# Designing a minibinder around a loop tyrosine

A tyrosine flanked by small, flexible residues stood out in a loop of this target, a glutaredoxin-like protein from Oceanobacillus. Its ring offered a surface to pack against, and its hydroxyl a hydrogen-bond partner. All structures here were computed, and all binding outcomes were predicted from them, not measured.

Target sequence: MSKNNVWVYISEDNKDCERVLNLLDKKNVPYEVKNVTKHPENKKEMQKHGIYGTPATFIGDENNLILGYQEEKLNLMLGVLDKNYLLNTDADPDA

Starting minibinder, 87 residues: MDPKLRALYKRIRRIKREHEKAGPDELSSIIVKIFELVRDIHKVAMAKGTPEANRLREKAEAGALRIFDSPDKNGEVTRFFRDILKN

Structure prediction before any mutation:
Amino acid sequence: MSKNNVWVYISEDNKDCERVLNLLDKKNVPYEVKNVTKHPENKKEMQKHGIYGTPATFIGDENNLILGYQEEKLNLMLGVLDKNYLLNTDADPDA
Amino acid sequence: MDPKLRALYKRIRRIKREHEKAGPDELSSIIVKIFELVRDIHKVAMAKGTPEANRLREKAEAGALRIFDSPDKNGEVTRFFRDILKN
Repeated sequence: MSKNNVWVYISEDNKDCERVLNLLDKKNVPYEVKNVTKHPENKKEMQKHGIYGTPATFIGDENNLILGYQEEKLNLMLGVLDKNYLLNTDADPDA
Repeated sequence: MDPKLRALYKRIRRIKREHEKAGPDELSSIIVKIFELVRDIHKVAMAKGTPEANRLREKAEAGALRIFDSPDKNGEVTRFFRDILKN
């Protein structure tokens, strides 16, 4: 998958999942949602990564994972993603 | 003992002590730490591939699944630490 994308594993009836999605919406961050309650294959995929809880938010890279609603970590990592994206895509004056 | 497994067991015991001292408001923070721990155990076990590491991984993942699925989170957290430290 794209290294510059954000995706979130979520489950039904989980307030922290709602909080993560609301945060992403407020920051205008494009993201994919992978519902593990409605789609058991998403649960298997999540568990293949050693992840057994939701929300599980990947920011740009499979190695940048935040479990639960950790607002400060989410804000920090989303800010780093935006900065790195701008530097990596517009850093070359000839492009 | 493998130094990475030793570090994991120290971390398990630390989180267990945190849970024993935790009030109800701290349970979700403890559960996040457990899920982070389980992912790290998974990574160590995949890297080592030893029966010892895989046994730890299997216990950790089974307990994490029970915590995730259960309406009695606190009871399953207590069970998680009992089962994983029983070796």

That tyrosine, target Y52, lay against binder F35 and V38 from helix 2, and E61, A64 and F68 from helix 3. Helix 2 also reached the target's strand leucines, L65 and L67, and its polar Q70 and K73. A script chose the mutations, and each mutant was built from and compared with the baseline, the best design so far.

## H42->W + E61->L

With H42->W + E61->L in place, predicted binding fell far below the baseline. Binder H42, on helix 2, had touched target G50 and hydrogen-bonded to the K48 backbone, while binder E61 had hydrogen-bonded to target Y52. The mutant could not be placed reliably, so neither greasier replacement could be singled out.

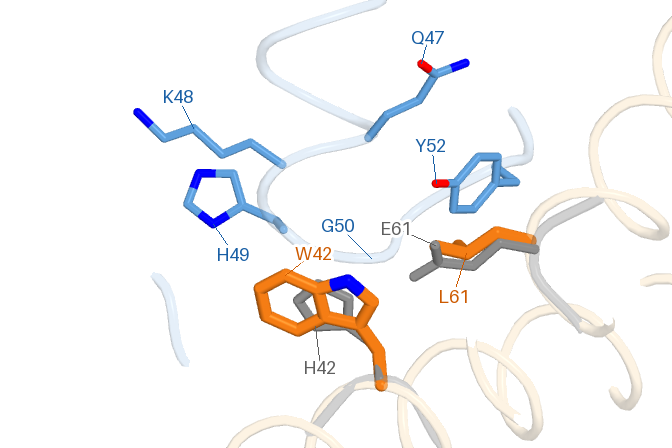
H42->W + E61->L overlaid on the earlier pose, with old side chains gray, new ones orange, and target residues including K48, G50 and Y52 blue. Throughout, dashed lines are the polar contacts of just the one model drawn; some don't hold up in repeat predictions, and the text doesn't count them.

## R39->Y

Predicted affinity increased following R39->Y. On helix 2, the arginine had hydrogen-bonded to the backbone of target H49 and E62. Tyrosine gave up those bonds, kept the contact with target L65 and settled against H49, G50 and I51. A broad ring probably suited this partly nonpolar patch better than a flexible, charged chain. Although binder H42 also lost its backbone bond, this mutant became the baseline.

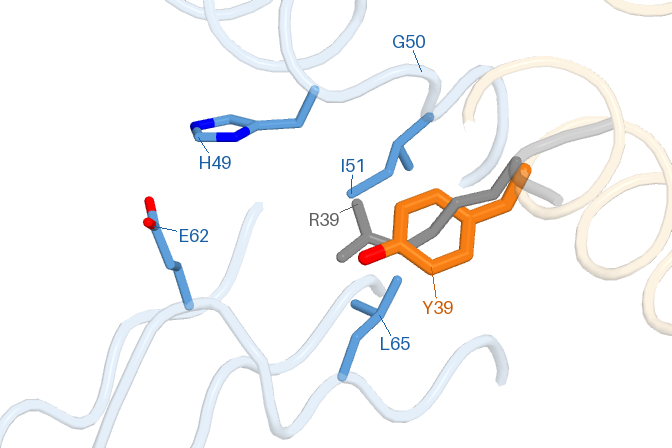
R39->Y beside target H49, G50, I51, E62 and L65.

## Y39->H + E61->N

Y39->H + E61->N weakened modelled binding. The smaller histidine still reached target L65 but no longer covered H49, G50 or I51. Asparagine at binder position 61 touched and hydrogen-bonded to target Y52. Lost ring coverage was a plausible cause, though the missing negative charge could also have mattered.

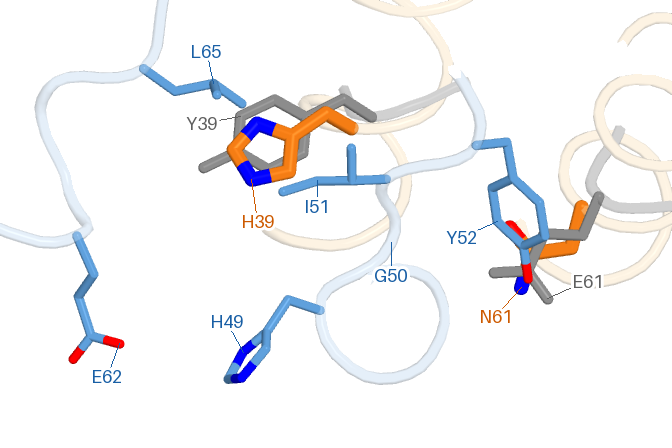
Y39->H + E61->N with target H49, G50, I51, Y52 and L65.

## F35->Y + F68->L

The model suggested that F35->Y + F68->L enhanced recognition of the target. Binder position 35 shifted from target Y52 and G53 to G53 and L67. At position 68, leucine kept the phenylalanine's contacts with target G53 and T54 but released K43 and Y52.

Elsewhere, binder S28 gained a hydrogen bond to target D16, and binder V32 met target Q70, hinting that the helices had seated differently. Both mutations were carried forward, their separate contributions unknown.

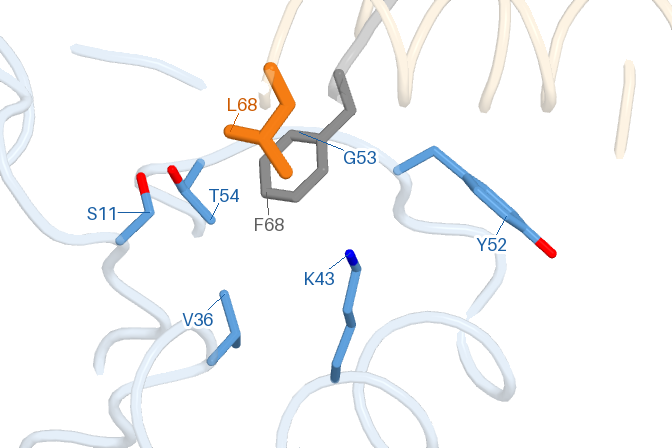
F68->L near target K43, Y52, G53 and T54.

## E36->R + E61->L

Carrying E36->R + E61->L, the binder was predicted to underperform the baseline badly. Binder E36, on helix 2, had formed a salt bridge with target K73 and a hydrogen bond with Q70. Arginine might have repelled that lysine, and leucine could not replace the bond from binder E61 to target Y52, but no dependable complex emerged to check either idea.

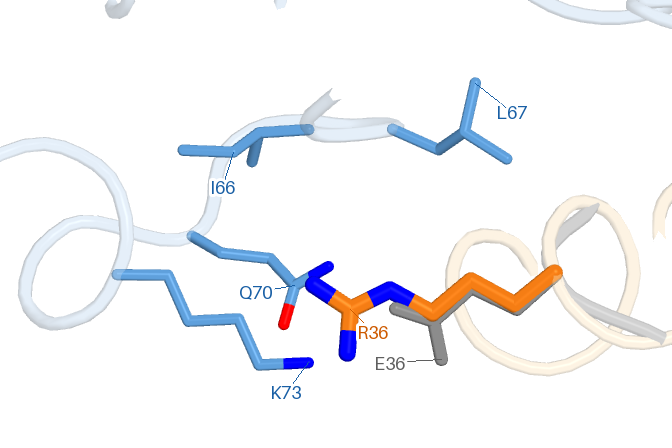
E36->R overlaid on the earlier pose, near target L67, Q70 and K73.

## V32->I + A64->E

Computed affinity dropped steeply after V32->I + A64->E. Binder V32 had rested against target Q70, and binder A64 against target Y52. The mutant's placement was uncertain. A charged glutamate may have fitted poorly beside the tyrosine ring, although the bulkier isoleucine could have contributed.

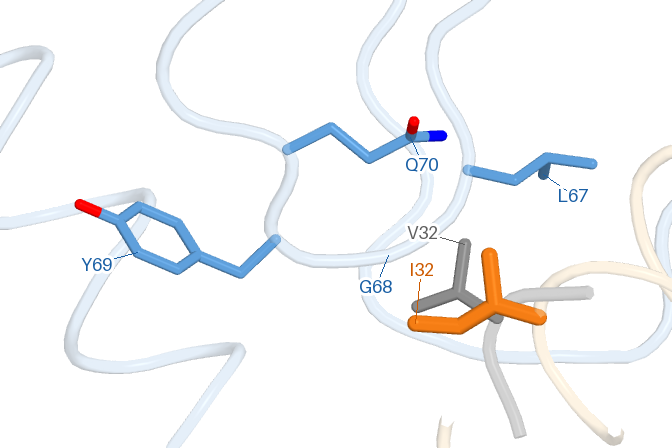
V32->I beside target L67, G68, Y69 and Q70.

## E61->K + D69->L

E61->K + D69->L greatly weakened predicted binding and left no convincing bound arrangement. Both mutations removed acids from helix 3. Binder D69 had only grazed target K43, whereas binder E61 had hydrogen-bonded to target Y52, making the charge reversal the likelier culprit.

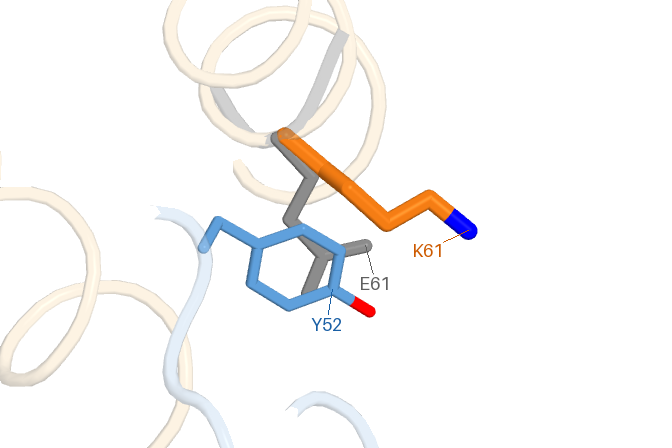
E61->K overlaid on the earlier pose, beside target Y52.

## E61->K

According to the model, E61->K alone severely hindered recognition. Lysine still lay against target Y52, but the hydrogen bond disappeared, as did the contact between binder A64 and that tyrosine. Glutamate can accept a hydrogen bond from a tyrosine hydroxyl, which charged lysine cannot, and this probably explained part of the loss.

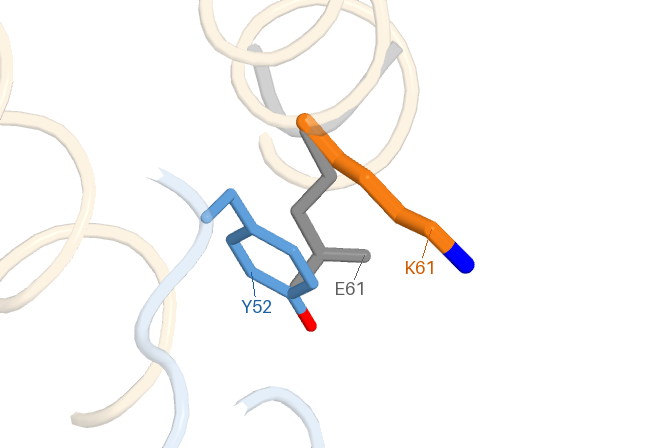
E61->K next to target Y52.

## E36->Y + D69->N

With E36->Y + D69->N, the modelled binder trailed the baseline by a wide margin. The new tyrosine preserved contacts with target L67 and Q70 and added a bond to the L67 backbone, but lost the K73 salt bridge. Binder N69 found no lasting partner, and binder S28, V32 and Y35 all lost contacts. The extra hydrogen bond apparently did not compensate.

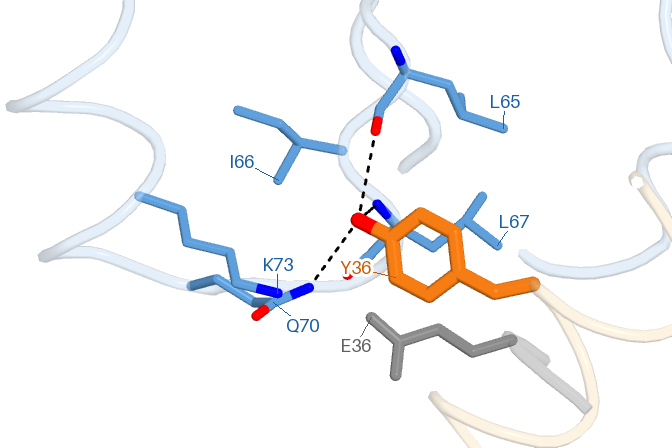
E36->Y among target L65, L67, Q70 and K73.

## L65->I + L68->M

Expected affinity decreased following L65->I + L68->M on binder helix 3. Isoleucine touched target Y52, as leucine had. At position 68, however, steady packing against target G53 and T54 gave way to glancing contacts with S11, V36, Y52, G53 and T54. Flexible methionine may have fitted less snugly than branched leucine.

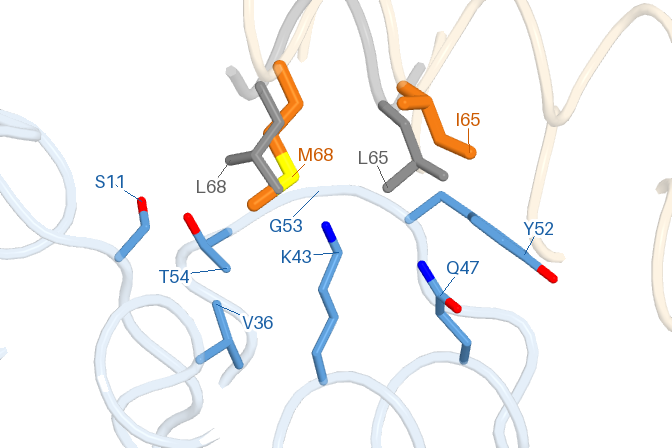
L65->I + L68->M with target S11, V36, Y52, G53 and T54.

## E61->V + A64->L

The effect of E61->V + A64->L was much weaker predicted binding. Valine touched target Y52 without a hydrogen bond, and leucine, despite its size, made less contact with it than alanine had. Binder R57 picked up a bond to that tyrosine, but binder S28, L65 and L68 lost contacts. Adding hydrophobic groups here did not produce tighter packing.

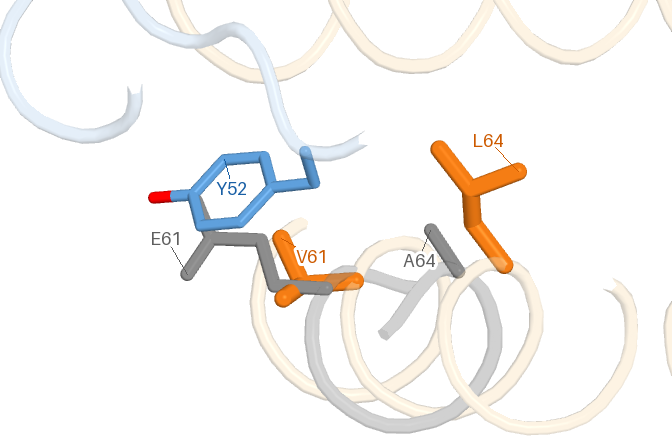
E61->V + A64->L around target Y52.

## Y35->R + L65->E

The model indicated that Y35->R + L65->E hindered recognition. Arginine bonded to the backbone of target Y52 and lay against Y52 and G53, but gave up the tyrosine's contact with L67. Binder E65 simply took over leucine's place against target Y52. Binder S28, V32 and Y39 lost contacts too, suggesting that helix 2 sat less well.

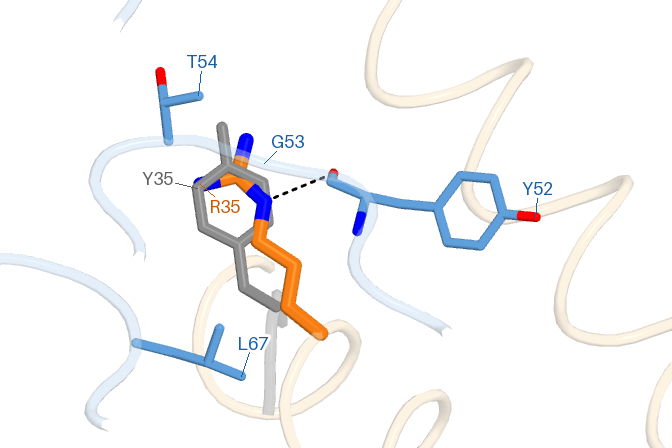
Y35->R near target Y52, G53, T54 and L67.

## E61->R + L68->I

With E61->R + L68->I in place, the binder was predicted to fall far short of the baseline. The pair removed the acid bonded to target Y52 and moved the branch point of the side chain covering target G53 and T54. Without a trustworthy pose, the new contacts remained unknown.

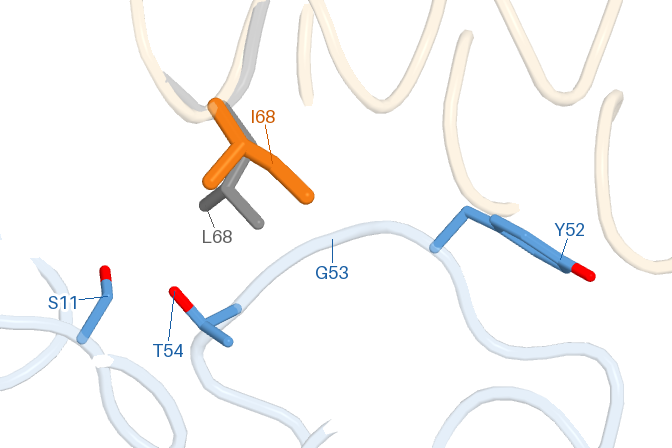
L68->I overlaid on the earlier pose, near target S11, Y52, G53 and T54.

## E61->A + A64->R

Modelled affinity fell sharply following E61->A + A64->R, and the binder's position was unresolved. Both original residues had touched target Y52. Alanine could not supply the glutamate's hydrogen bond, while arginine may have crowded a space previously filled by a methyl group.

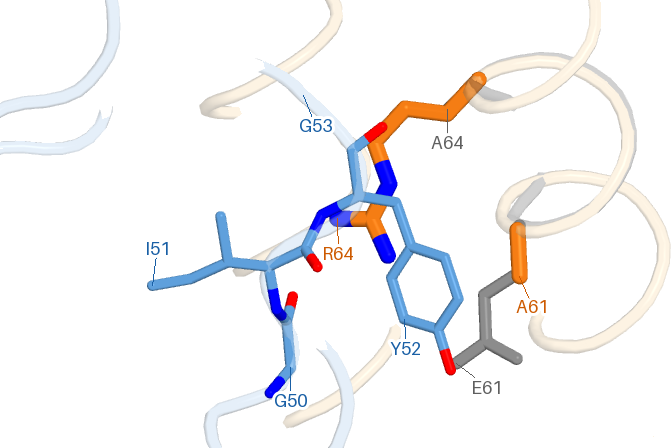
E61->A + A64->R overlaid on the earlier pose, beside target G50, I51, Y52 and G53.

## E61->G + L65->N

E61->G + L65->N weakened computed binding. Glycine lost the hydrogen bond to target Y52 and scarcely reached it. Asparagine traded leucine's contact with that ring for hydrogen bonds to target K43 and Q47, while binder L68 slipped off target G53. The new polar bonds may have cushioned the loss, which was milder than for most mutants lacking E61.

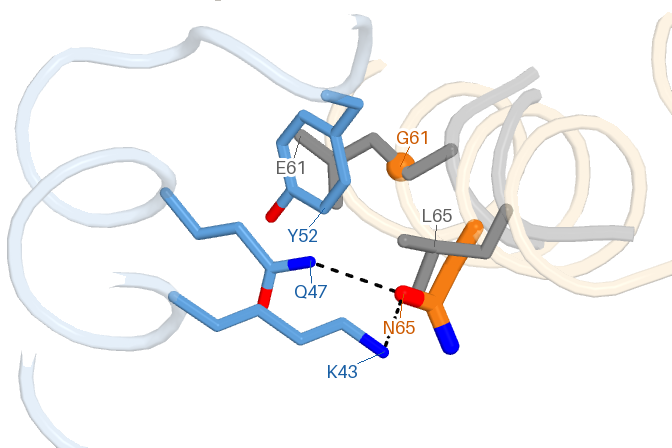
E61->G + L65->N with target K43, Q47 and Y52.

## A64->F + L68->V

In the model, A64->F + L68->V strongly impaired recognition, and no reliable complex formed. Phenylalanine may have been too large for alanine's spot beside target Y52, and valine too short to cover target G53 and T54 as leucine had.

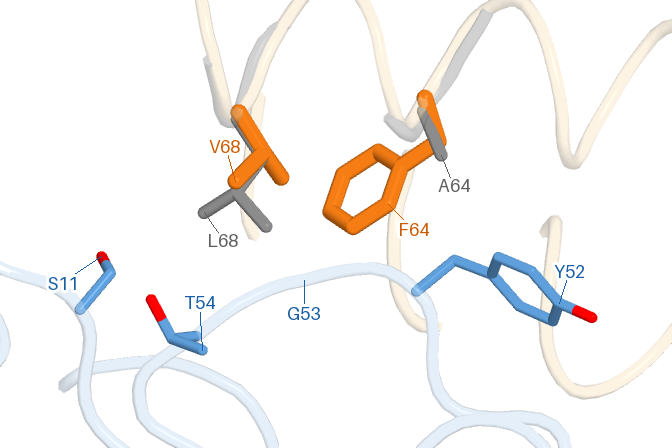
A64->F + L68->V overlaid on the earlier pose, near target Y52, G53 and T54.

## E61->D + L65->Y

Bearing E61->D + L65->Y, the binder was expected to bind far less well than the baseline. The shorter aspartate kept the hydrogen bond to target Y52 but lost glutamate's packing. Binder Y65 retained leucine's contact with that ring and bonded to target Q47, while contacts along helix 2 reshuffled. Either the shortened acid or the added bulk could have unsettled the fit.

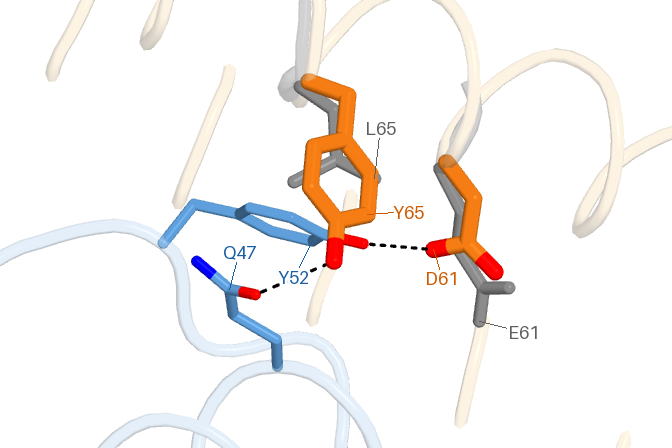
E61->D + L65->Y beside target Q47 and Y52, with the old binder overlaid on the new pose.

## Y39->K + L65->M

Predicted affinity decreased greatly after Y39->K + L65->M. Lysine reached target G50, I51 and L65, just as tyrosine had. Methionine kept target Y52 and added K43, though binder A64 lost touch with the tyrosine. These contacts did not readily explain so large a drop, but a charged chain may have been a poor substitute for the ring at position 39.

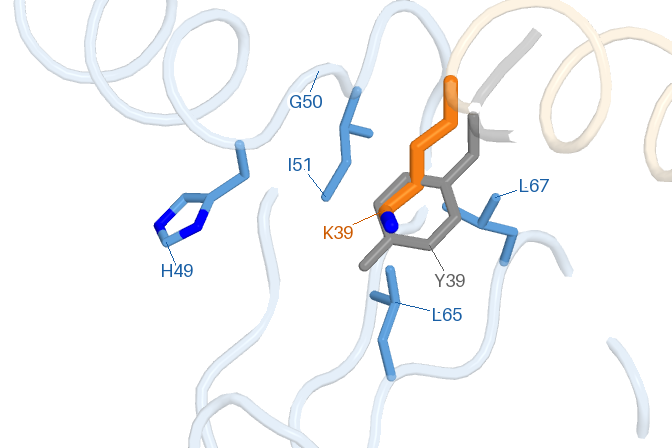
Y39->K near target G50, I51, L65 and L67.

## L8->F + L65->E

L8->F + L65->E strengthened predicted binding, and both mutations were kept. Binder position 65 left target Y52 to form a salt bridge with K43 and a hydrogen bond with Q47, while binder Y35 gained contact with target Y52. Position 8, on binder helix 1, had no consistent target contact before or after.

The glutamate was the more obvious contributor, but an indirect effect of F8 could not be excluded. Paired with Y35->R, the same glutamate had made neither polar bond, so its value probably depended on its surroundings.

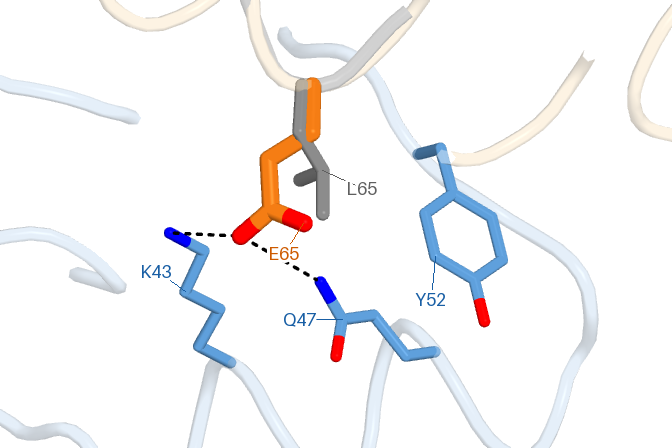
L65->E with target K43, Q47 and Y52.

## L8->F + F35->Y + R39->Y + L65->E + F68->L

The best design overall combined these mutations and was predicted to bind far better than the start, with a confidently modelled interface.

Final sequence: MDPKLRAFYKRIRRIKREHEKAGPDELSSIIVKIYELVYDIHKVAMAKGTPEANRLREKAEAGAERILDSPDKNGEVTRFFRDILKN

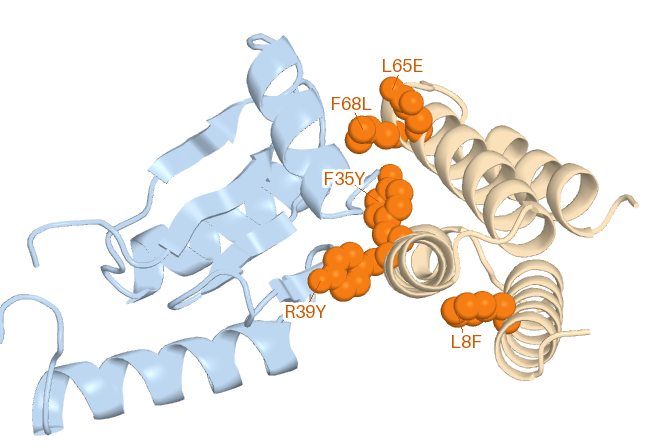
The whole final complex, with the target pale blue, the binder pale orange, and side chains that differ from the start as orange spheres.

## What this target wanted from a binder

Around target Y52, the predictions favored a glutamate at binder position 61, able both to pack and to hydrogen-bond, with Y35 and V38 alongside and a small alanine at 64. Every mutant that replaced E61 or enlarged A64 lost predicted affinity, although only E61->K was tested alone.

Over the target's loop glycines and strand leucines, they favored uncharged packing surfaces: tyrosine at binder position 39, the one gain traced to a single mutation, and tyrosine at 35 together with leucine at 68. Binder V32 and H42 extended this coverage.

At the polar edges, they favored acids facing lysines. Binder E36 paired with target K73 and Q70, binder E65 with target K43 and Q47, and binder D69 also bridged to that K43. Binder S28 added a hydrogen bond to target D16.

The clearest thing to avoid was a positive charge at binder position 61. Paired mutations also argued, less directly, against bulk at 64, losing the acid at 36, basic side chains at 35 or 39, and exchanging leucine at 68 for methionine, isoleucine or valine.